Client: The target is an ArsR family transcriptional regulator from Candidatus Lokiarchaeota, possibly just one domain of it: MAKLKKWNSIPVENEIISILVKNRGEMLTSDLLRQLSNKYQDFTRTDLDQALFKLEVRSFIFVVSIKKDVSKVEINPRGNFSHQIMAEIRKFTH

My starting binder is this nanobody: QVQLQESGGGLVQAGGSLRLSCAASGNISSISYMGWYRQAPGKEREFVAAILSDGELIYADSVKGRFTISRDNAKNTVYLQMNSLKPEDTAVYYCASNLRSYWGQGTQVTVSS

A model of the two together, with the target as the first chain:
């Protein structure tokens, strides 16, 4: 088992985008929280919400409520991503 | 559960000021950030300003330099000071939290020319 890292030493917003790209551009907040909590020590729902808010206001993602405390997070294909990330996004968008 | 209650809206002439308040109650420890959105008639709801738990402030470009967000942690209340108001600021202003899982009822701001 890999040793858990403290999340505050990494740019978690970039990690979230990487996870979304690997999952065809969308994921539930419950699944995102589970993956990040398994990977990083002391990562909480509050940390996730703040990171997602920052991404949303910068137009990198959409967040759509599904049910109480669960939302769907979708990559915005019109976001200003790096060239490499845009190439990956095009594989699953229209 | 978190409940959000806005107040402070009203009718004001262009160039005037208003201060909106958003009081939070319920499970306060679950609040990750608080912010303001607005919706003008016939338009989509848009982001205005937010304050994060670490105190970072974020503003939409359209309100920078005119609006100021602040927080009183003892009262669990966030304020939006709106100065130099323009007719295009006319909208229902909503307080929101936790990726918009919680919304206030909205307060009308009307700026007359």
């Amino acid at each position: 088992m890999a040793k858990l890292k403290k999340w505050n030493s990494i740019p978690v917003e970039n990690e979230i985008i990487s996870i979304l790209v690997k999952n065809r551009g969308e994921m539930l907040t419950s699944d995102l929280l589970r993956q990040l909590s398994n990977k990083y020590q002391d990562f909480t729902r509050t940390d996730l919400d703040q990171a997602l808010f920052k991404l949303e206001v910068r137009s990198f993602i959409f967040v759509v409520s599904i049910k109480k405390d669960v939302s769907k997070v979708e990559i915005n294909p019109r976001g200003n991503f790096s060239h490499q990330i845009m190439a990956e996004i095009r594989k699953f968008t229209h | 559960q978190v409940q959000l209650q806005e107040s402070g809206g009203g009718l004001v002439q262009a160039g005037g000021s208003l201060r909106l308040s958003c009081a939070a109650s319920g499970n306060i420890s679950s609040i990750s950030y608080m912010g303001w959105y607005r919706q003008a008639p016939g338009k989509e709801r848009e982001f205005v300003a937010a304050i994060l738990s670490d105190g970072e402030l974020i503003y939409a470009d359209s309100v920078k330099g005119r609006f100021t967000i602040s927080r009183d942690n003892a009262k669990n209340t966030v304020y939006l000071q709106m100065n130099s108001l323009k007719p295009e600021d006319t909208a229902v202003y909503y307080c929101a939290s936790n990726l918009r899982s919680y919304w206030g009822q909205g307060t009308q701001v009307t700026v007359s020319s």

How does it sit?

Consultant: Every structure and outcome here comes from computational prediction, with nothing measured. Numbering is sequential along each chain, not by an antibody scheme.

The nanobody lies against a mostly helical surface. Its Y33, F47, A50, L52, I58 and L99 gather around target F53. In CDR1, S32 rests on target T46. In CDR2, S53 hydrogen-bonds to target Q50, and binder E56 forms a salt bridge with target K54. In CDR3, R100 pairs with the target's own E56 and bonds to the backbone of target V63.

Client: Call the best design so far the template, with every change made to that binder. How do S32T and N98Q affect binding?

Consultant: Very unfavourably: predicted binding suffers greatly. In the template, S32 meets target T46 and N98 grazes target D49. The new design has no reliable placement, so contacts cannot show which change is responsible.

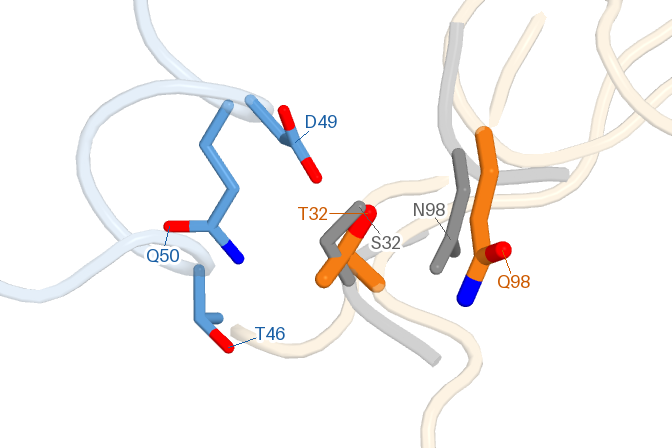
S32T and N98Q near target T46, D49 and Q50, with old side chains gray, new ones orange and target residues blue. Here and below, any dashes link polar atoms that lie close in one sampled model; the text follows the consensus of the predictions, so the two can differ.

Client: Does binding survive S32K and Y102R intact?

Consultant: No, it is predicted to weaken sharply. A long lysine replaces the serine against target T46, while Y102 has no lasting contact to lose. Crowding at position 32 is possible, but there is no dependable pose to confirm it.

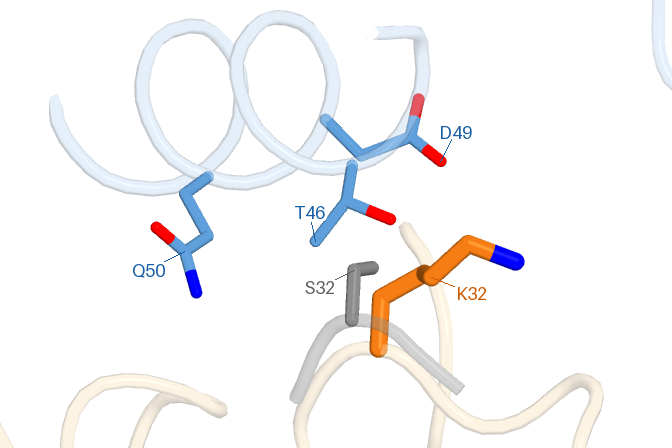
S32K beside target T46, D49 and Q50.

Client: Is the design with S53N, N98D and S101A an upgrade?

Consultant: No, a predicted downgrade. It alters the serine bonded to target Q50 and puts an acid where N98 brushes target D49; S101 has no regular partner. The acids might repel, though the new pose is too uncertain to tell.

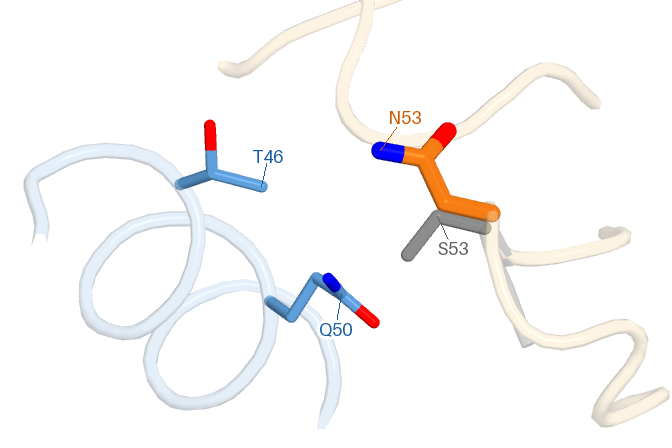
S53N beside target T46 and Q50.

Client: Do S53N, R100H and S101R give the target a stronger partner?

Consultant: Yes, a stronger one in the model, and this becomes the template. N53 keeps a backbone hydrogen bond to target Q50 but loses the serine's side-chain bond. H100 lies against target E56 and hydrogen-bonds to it, giving up arginine's salt bridge and its bond to target V63. R101 just reaches target D69. No change can take the credit alone, but a design can evidently lose a salt bridge and still advance.

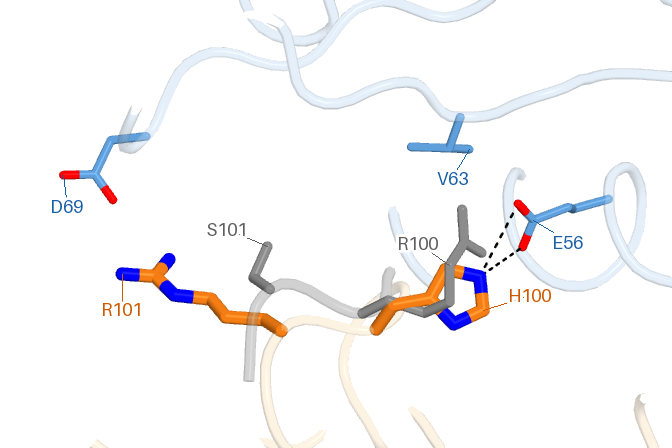
R100H and S101R with target E56, V63 and D69.

Client: I need a binder at least as good as that template. Do S32T, L57I and R101E clear the bar?

Consultant: No, predicted binding falls short. T32 touches target T46 but loses the serine's contact with target D49, and position 57 stays off the interface. E101 brings a negative charge near target D69, so repulsion plausibly contributes.

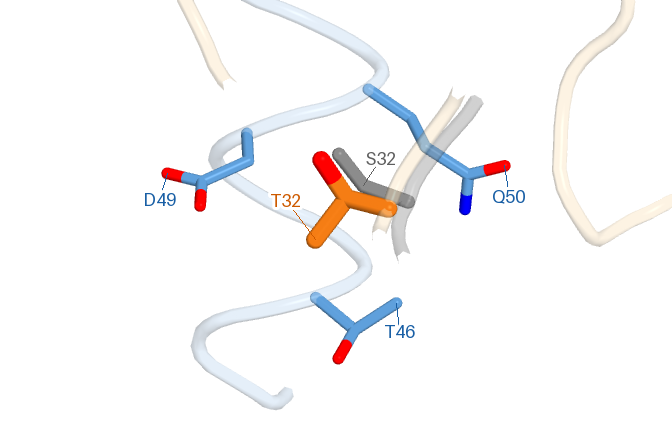
S32T with target T46, D49 and Q50.

Client: How would you characterise the effect of L52F with N98G?

Consultant: Favourable: modelled binding improves, and both changes carry forward. F52 covers target Q50, F53 and K54 as leucine does, perhaps more fully with its broad ring. G98, like the asparagine, only skims target D49. Elsewhere, binder S30 and S32 gain hydrogen bonds to target T46 and S32 settles against target Q50, while N53 loses its bond to Q50. Either change could drive that shift.

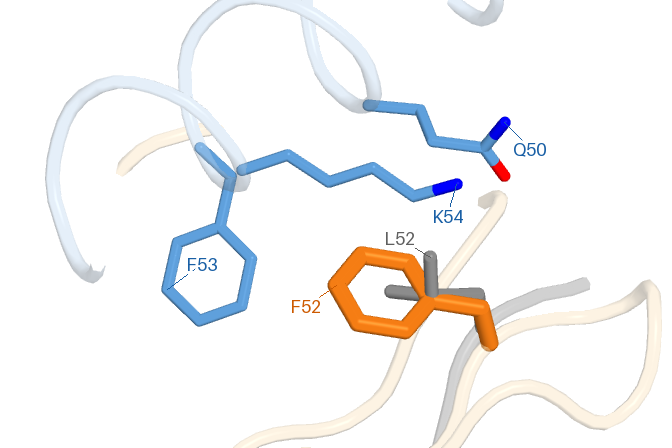
L52F against target Q50, F53 and K54.

Client: Does binding hold up under H100G and R101K?

Consultant: No, it is expected to weaken greatly. Glycine loses histidine's hydrogen bond and packing with target E56. In this template R101 bridges to target D49 and D69, despite lying near target R45, whereas lysine pairs only with D69. Binder L99 also leaves target V63. Together these losses probably loosen the hold of CDR3.

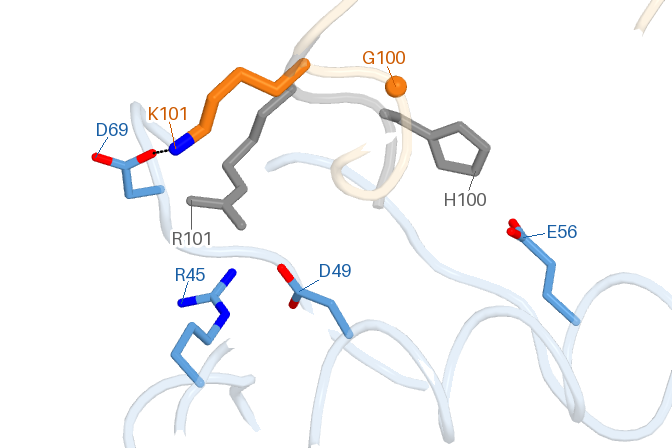
R101K and H100G with target R45, D49, E56 and D69.

Client: Do E56Y, G98R and R101E amount to an upgrade?

Consultant: No, a large predicted downgrade. Binder E56 forms salt bridges with target K54 and R58, while tyrosine merely leans on K54. R98 pairs with target D69 but approaches the positive target R45. E101 bonds to the backbone of D69, yet replaces arginine's salt bridges with a like-charge encounter. Binder D54 also loses its bridge to K54, and S32 its contact with target Q50. Poorer charge matching is a likely cause.

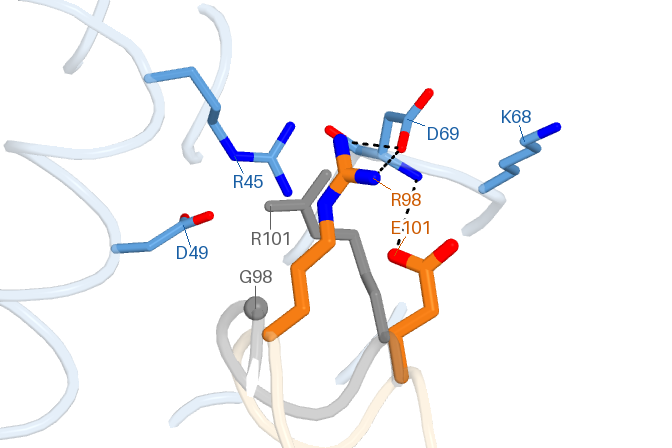
R101E and G98R among target R45, D49, K68 and D69.

Client: Would I28V make a stronger partner than the template?

Consultant: No, about an equivalent one by prediction, so the template keeps I28. Neither side chain makes sustained contact with the target, which may be why trimming it matters little.

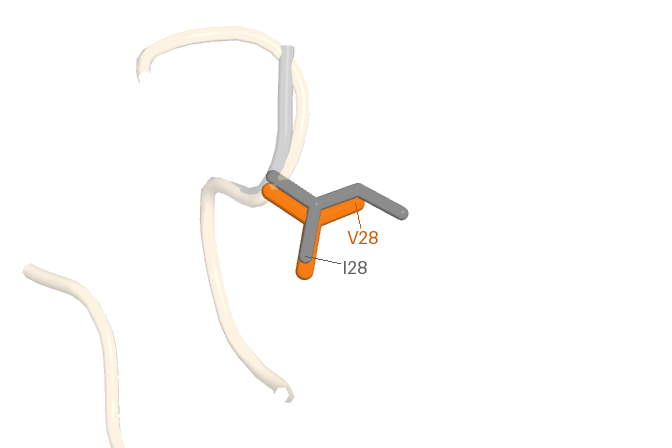
I28V, with no target residue close enough to draw.

Client: Does M34I at least match the template?

Consultant: Yes, and its predicted binding surpasses it, making this the new template. Neither residue engages the target directly. However, binder S32 trades its hydrogen bond to the backbone of target T46 for one to target Q50, Y33 gains contact with Q50, and binder D54 loses its bridge to target K54. The branched isoleucine may reposition CDR1 from within.

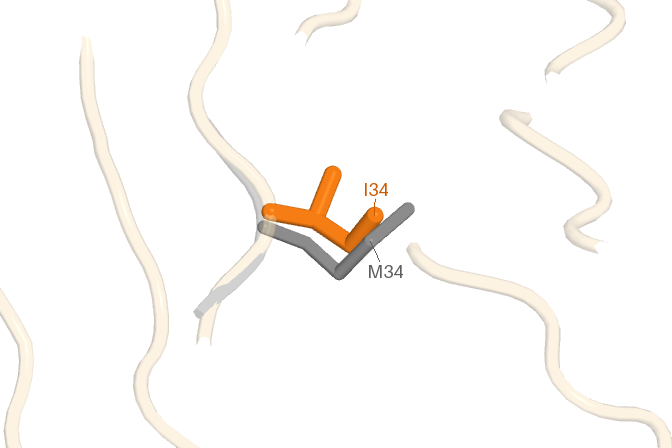
M34I, with no target residue near enough to show.

Client: What does S32Y do to binding?

Consultant: It is strongly unfavourable in the prediction. Tyrosine lies against target T46 and Q50 but lacks serine's hydrogen bond to Q50. As this change comes alone, it suggests that the site needs a small polar side chain, consistent with the earlier threonine and lysine designs.

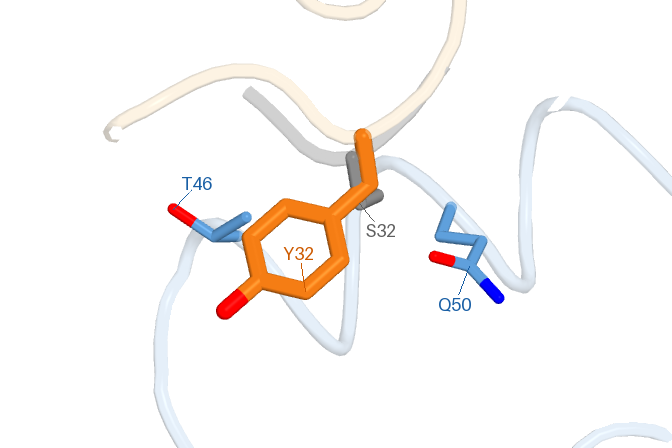
S32Y beside target T46 and Q50.

Client: Does binding survive F52L and H100R, which restore the starting residues?

Consultant: No, computed binding drops steeply. Binder L52 touches target Q50 and K54 but misses F53. R100 regains its salt bridge to target E56 and its bond to the backbone of target V63, yet binder L99 loses V63. The S32 hydrogen bond moves back to target T46, and Y33 leaves Q50. The two rings may together support better packing across the interface.

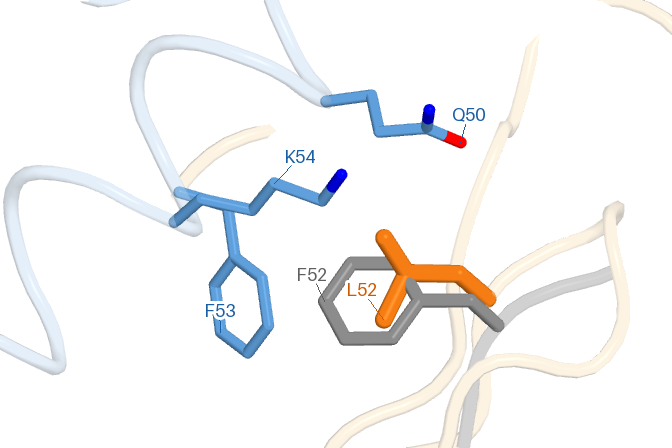
F52L with target Q50, F53 and K54.

Client: Is H100Y an upgrade?

Consultant: No, a major downgrade in the model. Tyrosine keeps the hydrogen bond and packing with target E56 and also reaches target F53 and V63. Meanwhile, binder Y33 loses target Q50, and R101 no longer lies against target D69. The local contacts don't explain so large a fall; perhaps the longer side chain disturbs the fit elsewhere.

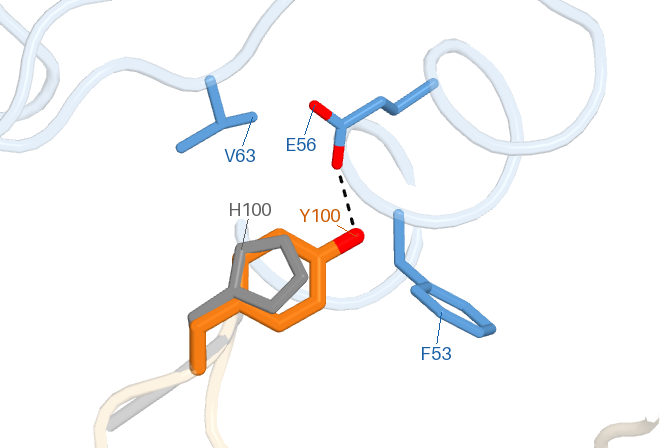
H100Y with target F53, E56 and V63.

Client: Does the target get a stronger partner with A50W and F52W?

Consultant: No, a far weaker one is predicted. Both template residues touch target F53, with F52 also spanning target Q50 and K54. Two tryptophans may overfill that space, although no trustworthy pose is available to show it.

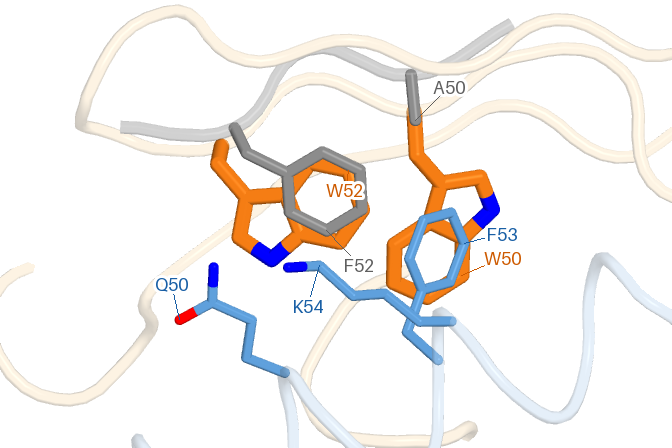
F52W and A50W near target Q50, F53 and K54.

Client: With the template as the bar, does the design with S32N, G35W and G98H clear it?

Consultant: No, expected binding falls far short. In the template, S32 bonds to target Q50, G98 skims target D49 and G35 makes no persistent contact. All three grow, so crowding is plausible, but the binder's placement is unresolved.

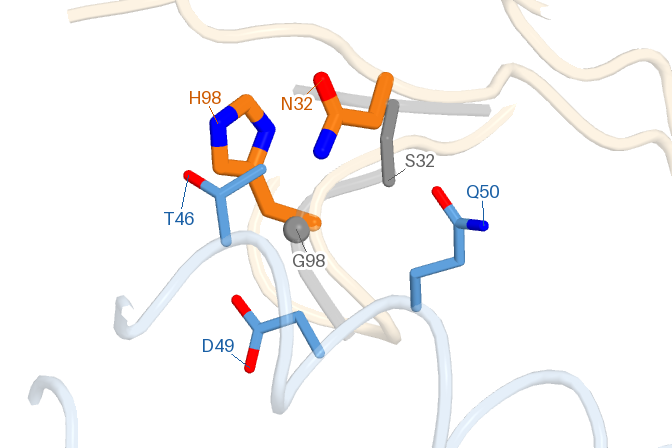
S32N and G98H near target T46, D49 and Q50.

Client: Characterise the effect of S32H with Y33V.

Consultant: Unfavourable: modelled binding suffers badly. H32 touches target T46 and Q50 without serine's hydrogen bond, and V33 retains target F53 but not Q50. Binder Y37 and I58 gain contacts with target F53 and R58 respectively. However, S30 loses its bond to T46, F47 leaves F53, and H100 stops packing against target E56. A poorer grip on Q50 may shift the whole interface.

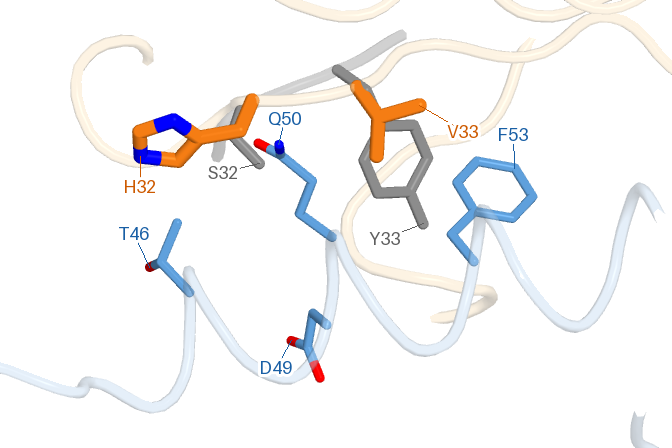
Y33V and S32H with target T46, D49, Q50 and F53.

Client: Does binding come through I31V, Y33F and G98R intact?

Consultant: No, it is predicted to weaken severely. In the template, I31 and G98 lightly brush target T46 and D49 respectively, while Y33 lies on target Q50 and F53. The lost hydroxyl or the bulky arginine could matter, but without a credible pose the cause stays open.

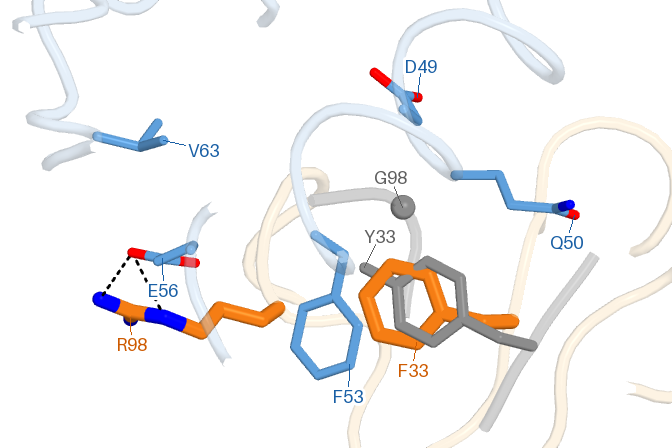
Y33F and G98R with target D49, Q50, F53, E56 and V63.

Client: Is G35I an upgrade?

Consultant: No, a steep predicted downgrade. Isoleucine reaches target F53, which glycine does not, so the contacts alone offer no explanation. Glycine may leave room that F53 needs, which would also fit the design containing G35W.

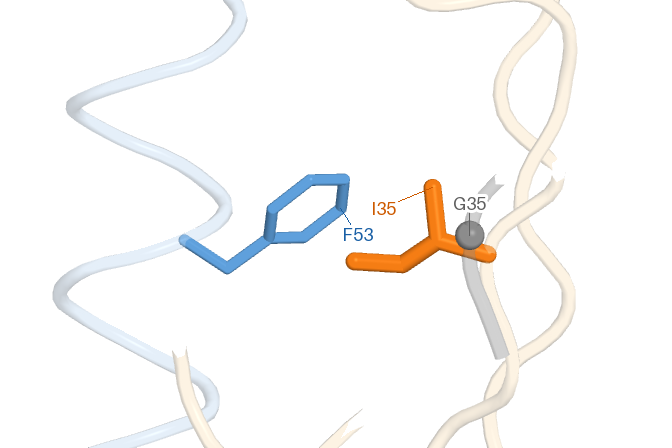
G35I beside target F53.

Client: Which design is best overall?

Consultant: The one carrying M34I, L52F, S53N, N98G, R100H and S101R. It is predicted to bind far better than the start, with a confidently modelled interface: QVQLQESGGGLVQAGGSLRLSCAASGNISSISYIGWYRQAPGKEREFVAAIFNDGELIYADSVKGRFTISRDNAKNTVYLQMNSLKPEDTAVYYCASGLHRYWGQGTQVTVSS

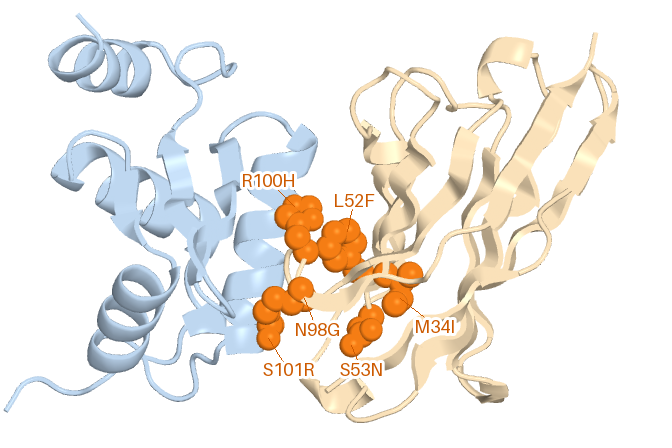
The final complex, with the target pale blue, the binder pale orange and side chains that differ from the start as orange spheres.

Client: What does this target want from a binder?

Consultant: The predictions favour a hydrophobic cradle for target F53, built from binder Y33, F47, A50, F52 and L99, with F47 and I58 covering target V57. Alongside it, they favour a small serine at binder position 32 hydrogen-bonding to target Q50, the backbone of S30 bonding to target T46, and isoleucine at 34, apparently as indirect support.

Around that centre, they favour complementary polar groups: an acid at binder position 56 for target K54 and R58, histidine at 100 for target E56, and arginine at 101 for target D49 and D69. Several of these preferences rest on grouped changes or on contacts alone.

The clearest things to avoid, each predicted to be costly by itself, are tyrosine at binder position 32 or 100 and isoleucine at 35. With less certainty, the predictions also argue against an acid at 101, tryptophans at 50 and 52, and large side chains at 98. They favour keeping the small residues small, even where a larger one would touch more of the target.